Substitutions in a minibinder against a Paenibacillus HD domain protein

The target is an HD domain-containing protein from Paenibacillus, possibly one domain of a longer chain. Its site is mostly helical, mixes hydrophobic and charged side chains, and includes a loop near the N-terminus.

Target sequence: MSLVYMKRSYPGIENVVEADKEDMCLFLMRKLWSHHRETYFHSVRVSALCAKLFDLYGISREKQETLLRSALLHDIGKLQIDKALLDKRGLLSKEEWNMLKGHCRNGTGILKAERLKDFVDMEIILYHHENLDGSGYYGLKQGNLSLGVKIIRVADSYDAMIHPRVYSRAKSADEIFDELQRLSGVHYDGDVVDALYQLNRLVKKLESQEATS

Starting binder, 93 residues: MEELLGRLSDGDTPYQPADFRLGDEEYSLHFAFRRDSRTGSVSFSLALSKDDDDSVSDDSYSDVAEFFRSRGYEASRVSYDGFRFLRVRPRRR

The predicted pose of the binder on its target:
Amino acid sequence: MSLVYMKRSYPGIENVVEADKEDMCLFLMRKLWSHHRETYFHSVRVSALCAKLFDLYGISREKQETLLRSALLHDIGKLQIDKALLDKRGLLSKEEWNMLKGHCRNGTGILKAERLKDFVDMEIILYHHENLDGSGYYGLKQGNLSLGVKIIRVADSYDAMIHPRVYSRAKSADEIFDELQRLSGVHYDGDVVDALYQLNRLVKKLESQEATS
Amino acid sequence: MEELLGRLSDGDTPYQPADFRLGDEEYSLHFAFRRDSRTGSVSFSLALSKDDDDSVSDDSYSDVAEFFRSRGYEASRVSYDGFRFLRVRPRRR
Repeated sequence: MSLVYMKRSYPGIENVVEADKEDMCLFLMRKLWSHHRETYFHSVRVSALCAKLFDLYGISREKQETLLRSALLHDIGKLQIDKALLDKRGLLSKEEWNMLKGHCRNGTGILKAERLKDFVDMEIILYHHENLDGSGYYGLKQGNLSLGVKIIRVADSYDAMIHPRVYSRAKSADEIFDELQRLSGVHYDGDVVDALYQLNRLVKKLESQEATS
Repeated sequence: MEELLGRLSDGDTPYQPADFRLGDEEYSLHFAFRRDSRTGSVSFSLALSKDDDDSVSDDSYSDVAEFFRSRGYEASRVSYDGFRFLRVRPRRR
């Protein structure tokens, strides 16, 4: 009777609906923002960059939704890493490195616990630090890496070099692409590096035109 | 604000949280764009924060919902295990 109406405990709220999986993604990103601002903004920038790369690859908008959620959430496992470790400068001990590398597996655990494993690409969450030559966190080689993983890997590295976490100097575009191109076929997919290079040149041209307007 | 509304309606990917002032209250506005893969329709979910870890009241969510409704949107409250969001979409014509 009246208890049900009074137990609608949010006065003035008649349009309360159940959360869906997109709301759960926003919830996780909100927690990441509170936990570590730099990781949150890095994740947002990587997702935006991947959207442009997926368009260049002609990936359908339907497939892009899953991949972009995965790019946005790729570092969500850092919620389980102490902020002090995320901010630490200088050499990390072997134990500290192992904890930091654990963010990939932590992320899969968080997404499973929130019932999101079928809403994202779990291979991106787990393998976004894999290198084509098998020198990455889990030793997977080129033949075992999806296109989505290869795209995120490049975009993640690019963002890390242009937006360093500490007071380190940001690298110029030339320095970044020298590094990416040097490791093409070793760490990075060469076609993805070329696509990012073309994208970077196009963006730079458009920004120059807007600045003169 | 008009820039934010334009980006939300264009269905861009989420970006840096926006400072949002409504009356005497100031919020950080966190949002996610939502795209219906079948129709291409765009909506968004948003959460309010105030000084990071603080939950924002139901009255504040109602005020922000009315702000969006006054601008041609449908806005619905979403609640999950003590967390609150606002789901916003263009009003049907």

All structures and outcomes here are computed predictions about the interface, and none has been checked by experiment. Each variant is made from, and compared with, the best design so far, called the parent.

Variant 1 changes binder Arg34 to Tyr and Arg87 to Val. These arginines, on strands 2 and 5, both form salt bridges with target Asp20 and Asp23, and Arg87 also hydrogen bonds to the backbone of target Glu18. Predicted affinity falls steeply, and the binder can no longer be placed reliably. Stripping the acidic patch of both positive partners is the likely cause, though the two substitutions cannot be weighed separately.

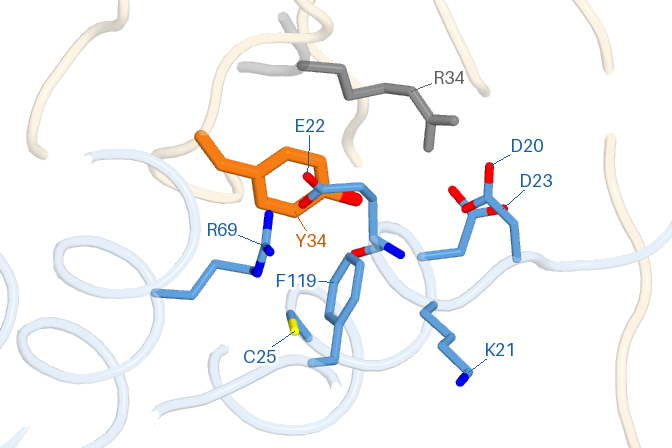
Arg34 to Tyr, laid onto the parent's pose near target Asp20, Glu22 and Asp23, with the old side chain gray, the new one orange and target residues blue. Dashes in these pictures mark polar contacts in a single prediction; the discussion ignores those that don't recur across predictions.

Variant 2 combines Asp58 to Phe with Phe85 to Ala. Asp58, in helix 2, has no consistent contact, while Phe85 on strand 5 rests against target Leu26 and Phe27. The pair scores far below the parent and yields no dependable binding mode. Losing the ring at 85 probably leaves a gap over these hydrophobic residues, although Phe58 may also do harm.

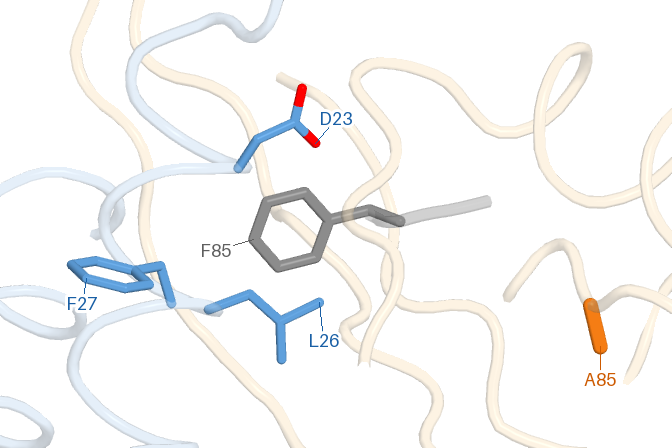
Phe85 to Ala, laid onto the parent's pose beside target Asp23, Leu26 and Phe27.

Variant 3 is Arg77 to Lys, on strand 4, where the arginine makes backbone-to-backbone hydrogen bonds with target Asn15 and Val17 and leans on Val16. The substitution is predicted to be tolerated, with no advantage, and is not kept. Lysine loses the Val16 contact but retains both hydrogen bonds, which suggests that the main chain matters most here.

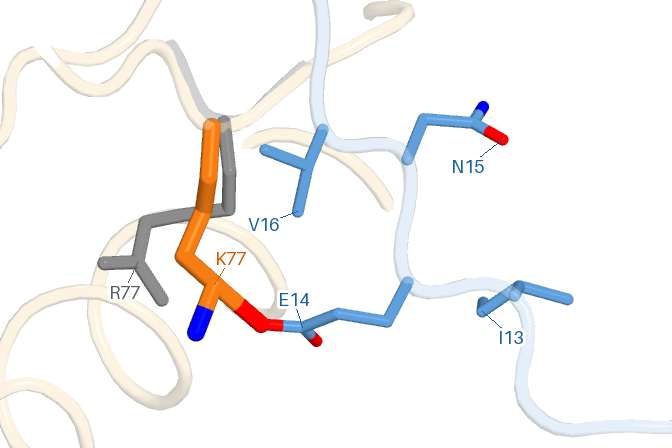
Arg77 to Lys beside target Glu14, Asn15 and Val16.

Variant 4 makes Pro14 to Asp and Ser45 to Tyr. The loop proline grazes target Val44, and the serine, on strand 3, hydrogen bonds to target Asp23. The combination is predicted to be severely damaging, leaving no trustworthy model of the complex. Tyrosine may be too large for the serine's place, and aspartate may suit nonpolar surroundings poorly.

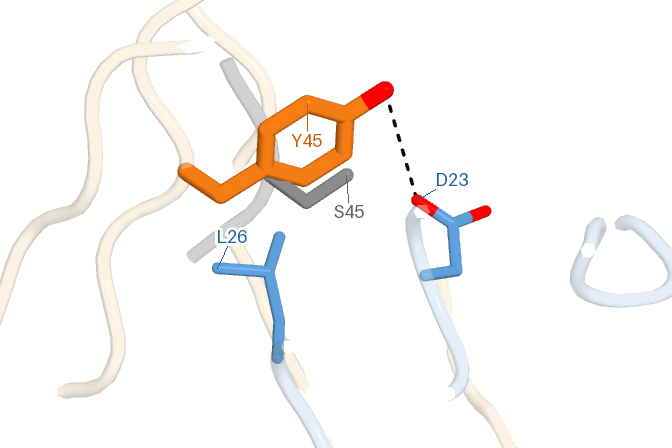
Ser45 to Tyr near target Asp23 and Leu26.

Variant 5 alters strand 2 with Ser28 to Ile and Phe33 to Leu. Ser28 has no regular partner, and Phe33 only brushes target Glu22. Predicted affinity rises, and this becomes the parent. The binder shifts and Ile28 settles against target Trp33, while Leu33 remains marginal. A branched hydrocarbon meeting an indole ring plausibly explains the gain, but Ile28 is not tested alone.

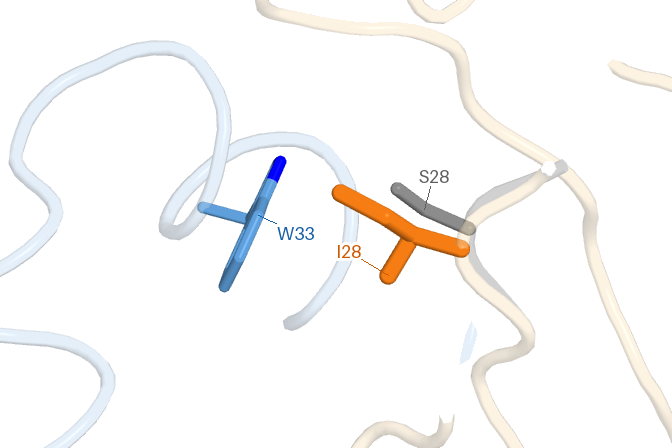
Ser28 to Ile next to target Trp33.

Variant 6 carries Ala32 to Arg on strand 2 and Leu46 to Ile on strand 3. Both old residues lightly touch target Leu26, and Ala32 also skims target Glu22. It scores below the parent and is dropped. Arg32 forms a salt bridge with Glu22 but comes close to target Arg69, while Ile46 behaves much like leucine. Binder Tyr15, Asp81 and Phe83 also lose contacts. Repulsion between the arginines may outweigh the new ion pair.

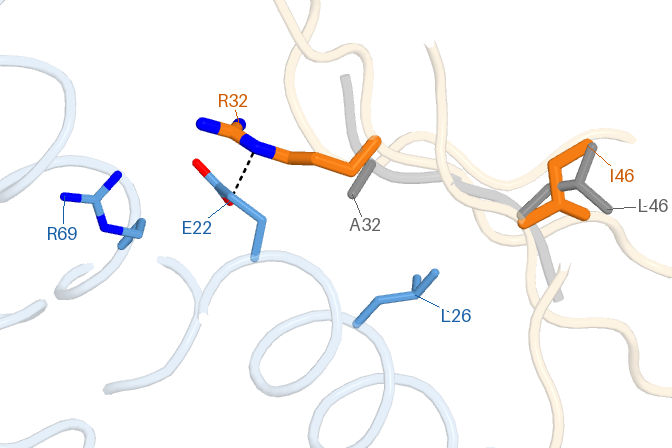
Ala32 to Arg and Leu46 to Ile with target Glu22, Leu26 and Arg69.

Variant 7 pairs Ala32 to Met with Ser76 to Trp. The alanine has the same faint contacts, and the serine, on strand 4, just reaches target Asn15. This pair is predicted to be advantageous and is carried forward. In a shifted pose, Met32 lies against target Cys25, Arg69 and Leu72, and binder Pro14 meets target Leu68. Trp76 finds no lasting contact, so methionine is the likelier contributor: it can fill the space without bringing a charge near Arg69.

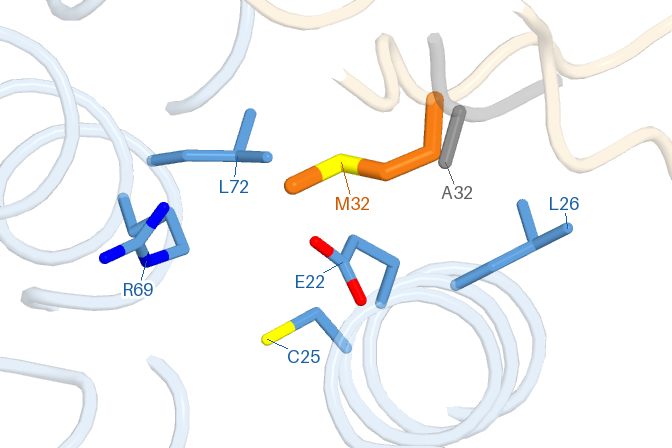
Ala32 to Met among target Glu22, Cys25, Leu26, Arg69 and Leu72.

Variant 8 introduces Asp54 to Asn and Ser79 to Thr. Asp54, in a loop, hydrogen bonds to target Ser34, and Ser79 on strand 4 grazes target Val17 and Ala19. Predicted affinity holds level, so the parent stays. Asn54 loses the hydrogen bond and Thr79 remains peripheral, suggesting that this bond contributes little.

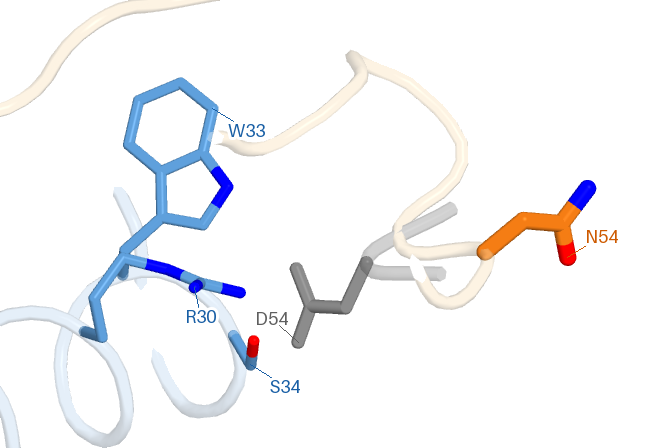
Asp54 to Asn near target Arg30, Trp33 and Ser34.

Variant 9 is Tyr15 to Phe, on strand 1. The tyrosine sits among target Leu26, Met29, Tyr40, Val44 and Leu72 and hydrogen bonds to Tyr40. The variant scores above the parent and replaces it. Phe15 keeps the same neighbors without the hydrogen bond, and as the pose adjusts, binder Asp51 gains a salt bridge with target Arg37. This gain belongs to a single substitution, probably because the largely nonpolar pocket repays burial of a hydroxyl poorly.

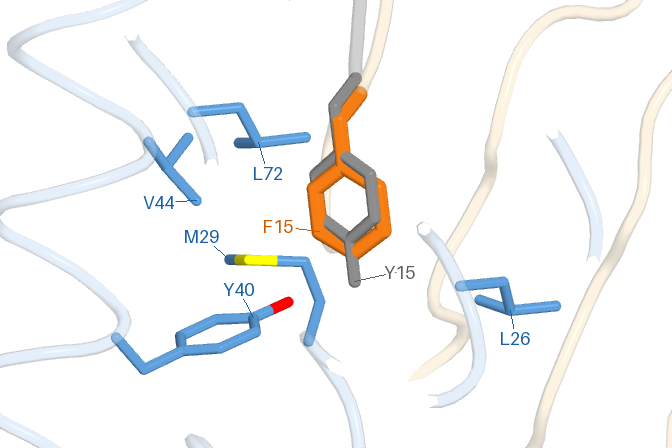
Tyr15 to Phe among target Leu26, Met29, Tyr40, Val44 and Leu72.

Variant 10 changes Asp52 to Pro, in a loop, and Trp76 to Tyr. Neither old residue consistently touches the target in this parent. The variant scores about the same and is set aside. Pro52 stays clear of the target, while Tyr76 reaches target Glu14, a contact at the rim that appears to add little.

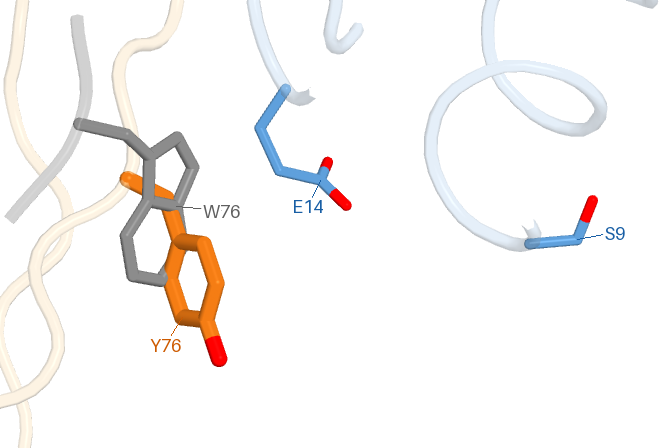
Trp76 to Tyr with target Ser9 and Glu14.

Variant 11 makes two loop substitutions, Pro14 to Ile and Asp54 to Arg. Pro14 rests on target Leu68, and Asp54 now has a salt bridge with target Arg30 as well as its bond to Ser34. Predicted affinity rises, and both substitutions pass into the parent. The pose shifts, with Ile14 covering target Leu68 and Arg69. Arg54 has no stable partner, but binder Asp53 takes over the pairing with Arg30, and binder Asp10 gains a backbone hydrogen bond with target Arg61. Broader packing at 14, the rearranged polar contacts, or both could be responsible.

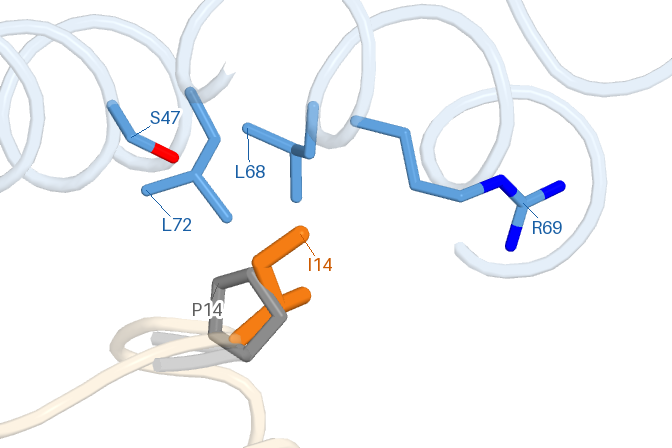
Pro14 to Ile near target Ser47, Leu68, Arg69 and Leu72.

Variant 12 puts Ala75 to Val and Arg77 to Val on strand 4. Ala75 makes no regular contact, and Arg77 pairs its backbone with that of target Val17. The changes are predicted to be tolerated but no better, and are not adopted. Val77 keeps that bond and touches target Glu14, and both valines make backbone hydrogen bonds with target Asn15. As with lysine, the pairing at 77 seems indifferent to the side chain.

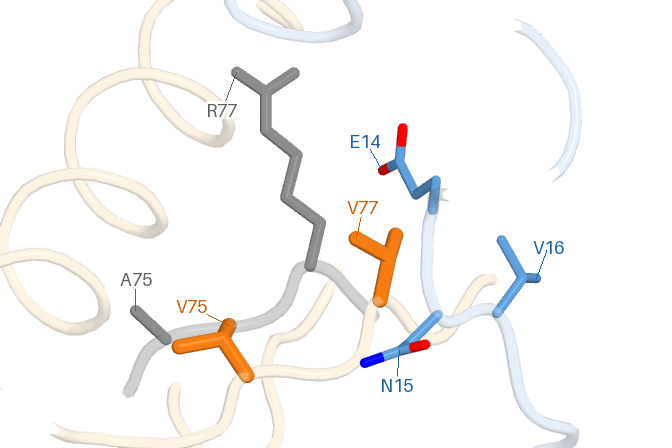
Ala75 to Val and Arg77 to Val alongside target Glu14, Asn15 and Val16.

Variant 13 has Thr13 to Gly and Asp81 to Lys, both in loops. Thr13 brushes target Ala48, and Asp81 lies against target Phe27. Predicted affinity is essentially unchanged, and the parent stands. Lys81 keeps the Phe27 contact and adds a salt bridge with target Glu114, while binder Gly11, Leu48 and Val78 lose contacts. The bridge may be too exposed to help much, or those losses may offset it.

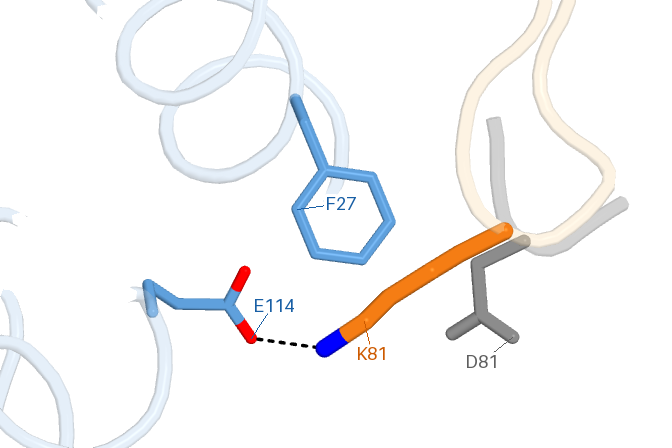
Asp81 to Lys with target Phe27 and Glu114.

Variant 14 joins Asp12 to Lys with Thr13 to Gly. Both loop residues skim target Ala48, and Asp12 also just reaches target Ala51 and Arg61. It scores level with the parent and is not retained. The new residues remain marginal. The pose shifts, giving up backbone hydrogen bonds with target Arg61 and Val17 while adding packing against target Leu26 and Leu72, an exchange that may roughly cancel.

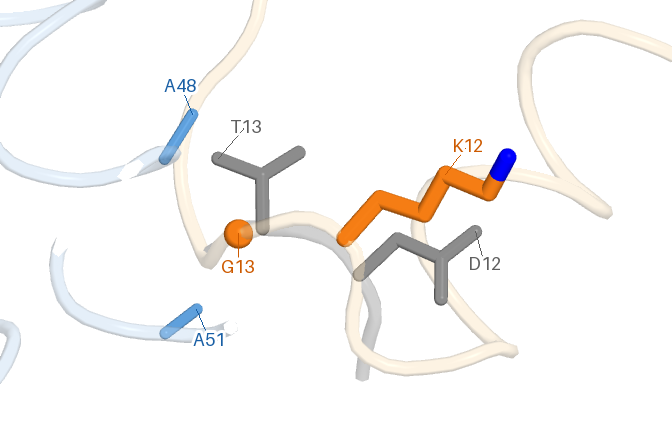
Asp12 to Lys and Thr13 to Gly near target Ala48 and Ala51.

Variant 15 changes Ala47 to Met and Ser79 to Leu. Ala47, on strand 3, sits against target Leu26, and Ser79 lightly touches target Val16, Val17 and Ala19. The pair is predicted to be neutral, so the parent remains. Met47 extends to target Arg30, while Leu79 makes only the serine's faint contacts. The contacts do not explain why the extra packing brings no gain.

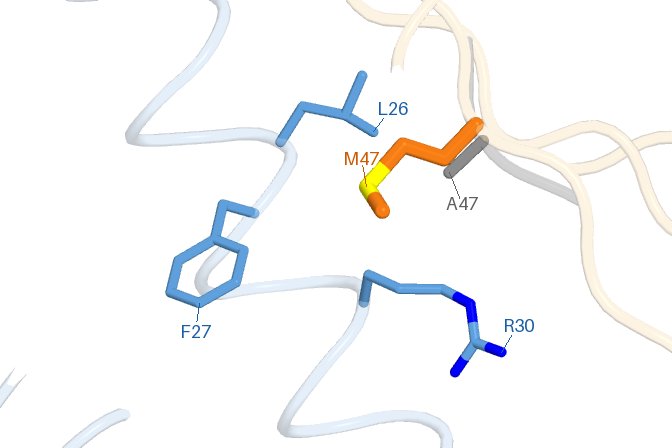
Ala47 to Met beside target Leu26, Phe27 and Arg30.

The best design overall is variant 11, which scores far above the start and has a confidently predicted interface. It carries Pro14 to Ile, Tyr15 to Phe, Ser28 to Ile, Ala32 to Met, Phe33 to Leu, Asp54 to Arg and Ser76 to Trp.

Final sequence: MEELLGRLSDGDTIFQPADFRLGDEEYILHFMLRRDSRTGSVSFSLALSKDDDRSVSDDSYSDVAEFFRSRGYEAWRVSYDGFRFLRVRPRRR

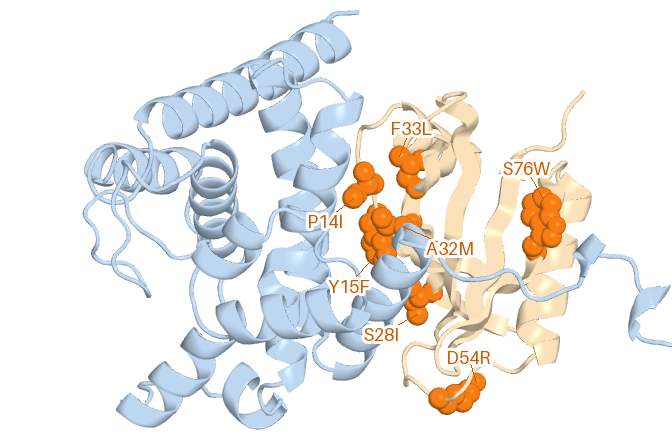
The final complex, with the target pale blue, the binder pale orange and side chains that differ from the start as orange spheres.

Against this target, the predictions favor a binder that presents hydrophobic side chains to the helices. The clearest preference is phenylalanine over tyrosine at binder position 15, in the pocket around target Met29, Tyr40 and Val44. Paired substitutions also support isoleucine at 14 against target Leu68, isoleucine at 28 against target Trp33, methionine at 32 beside target Cys25, and keeping Phe85 over target Leu26 and Phe27. Binder Tyr80 and Phe83 also cover Phe27, though neither is varied.

Around this core, the predictions favor complementary polar groups. Binder Arg34, Arg87 and the small Ser45 serve the target's acidic Asp20 and Asp23 patch, while binder Asp51 and Asp53 meet target Arg37 and Arg30. Binder position 77 pairs with the target loop through its backbone and accepts each side chain tried. The changes to avoid, each seen only alongside another substitution, are removing the two arginines, shrinking Phe85, and placing bulk at 45, an acid at 14 or a positive charge at 32. Extra contacts at the rim bring little predicted benefit.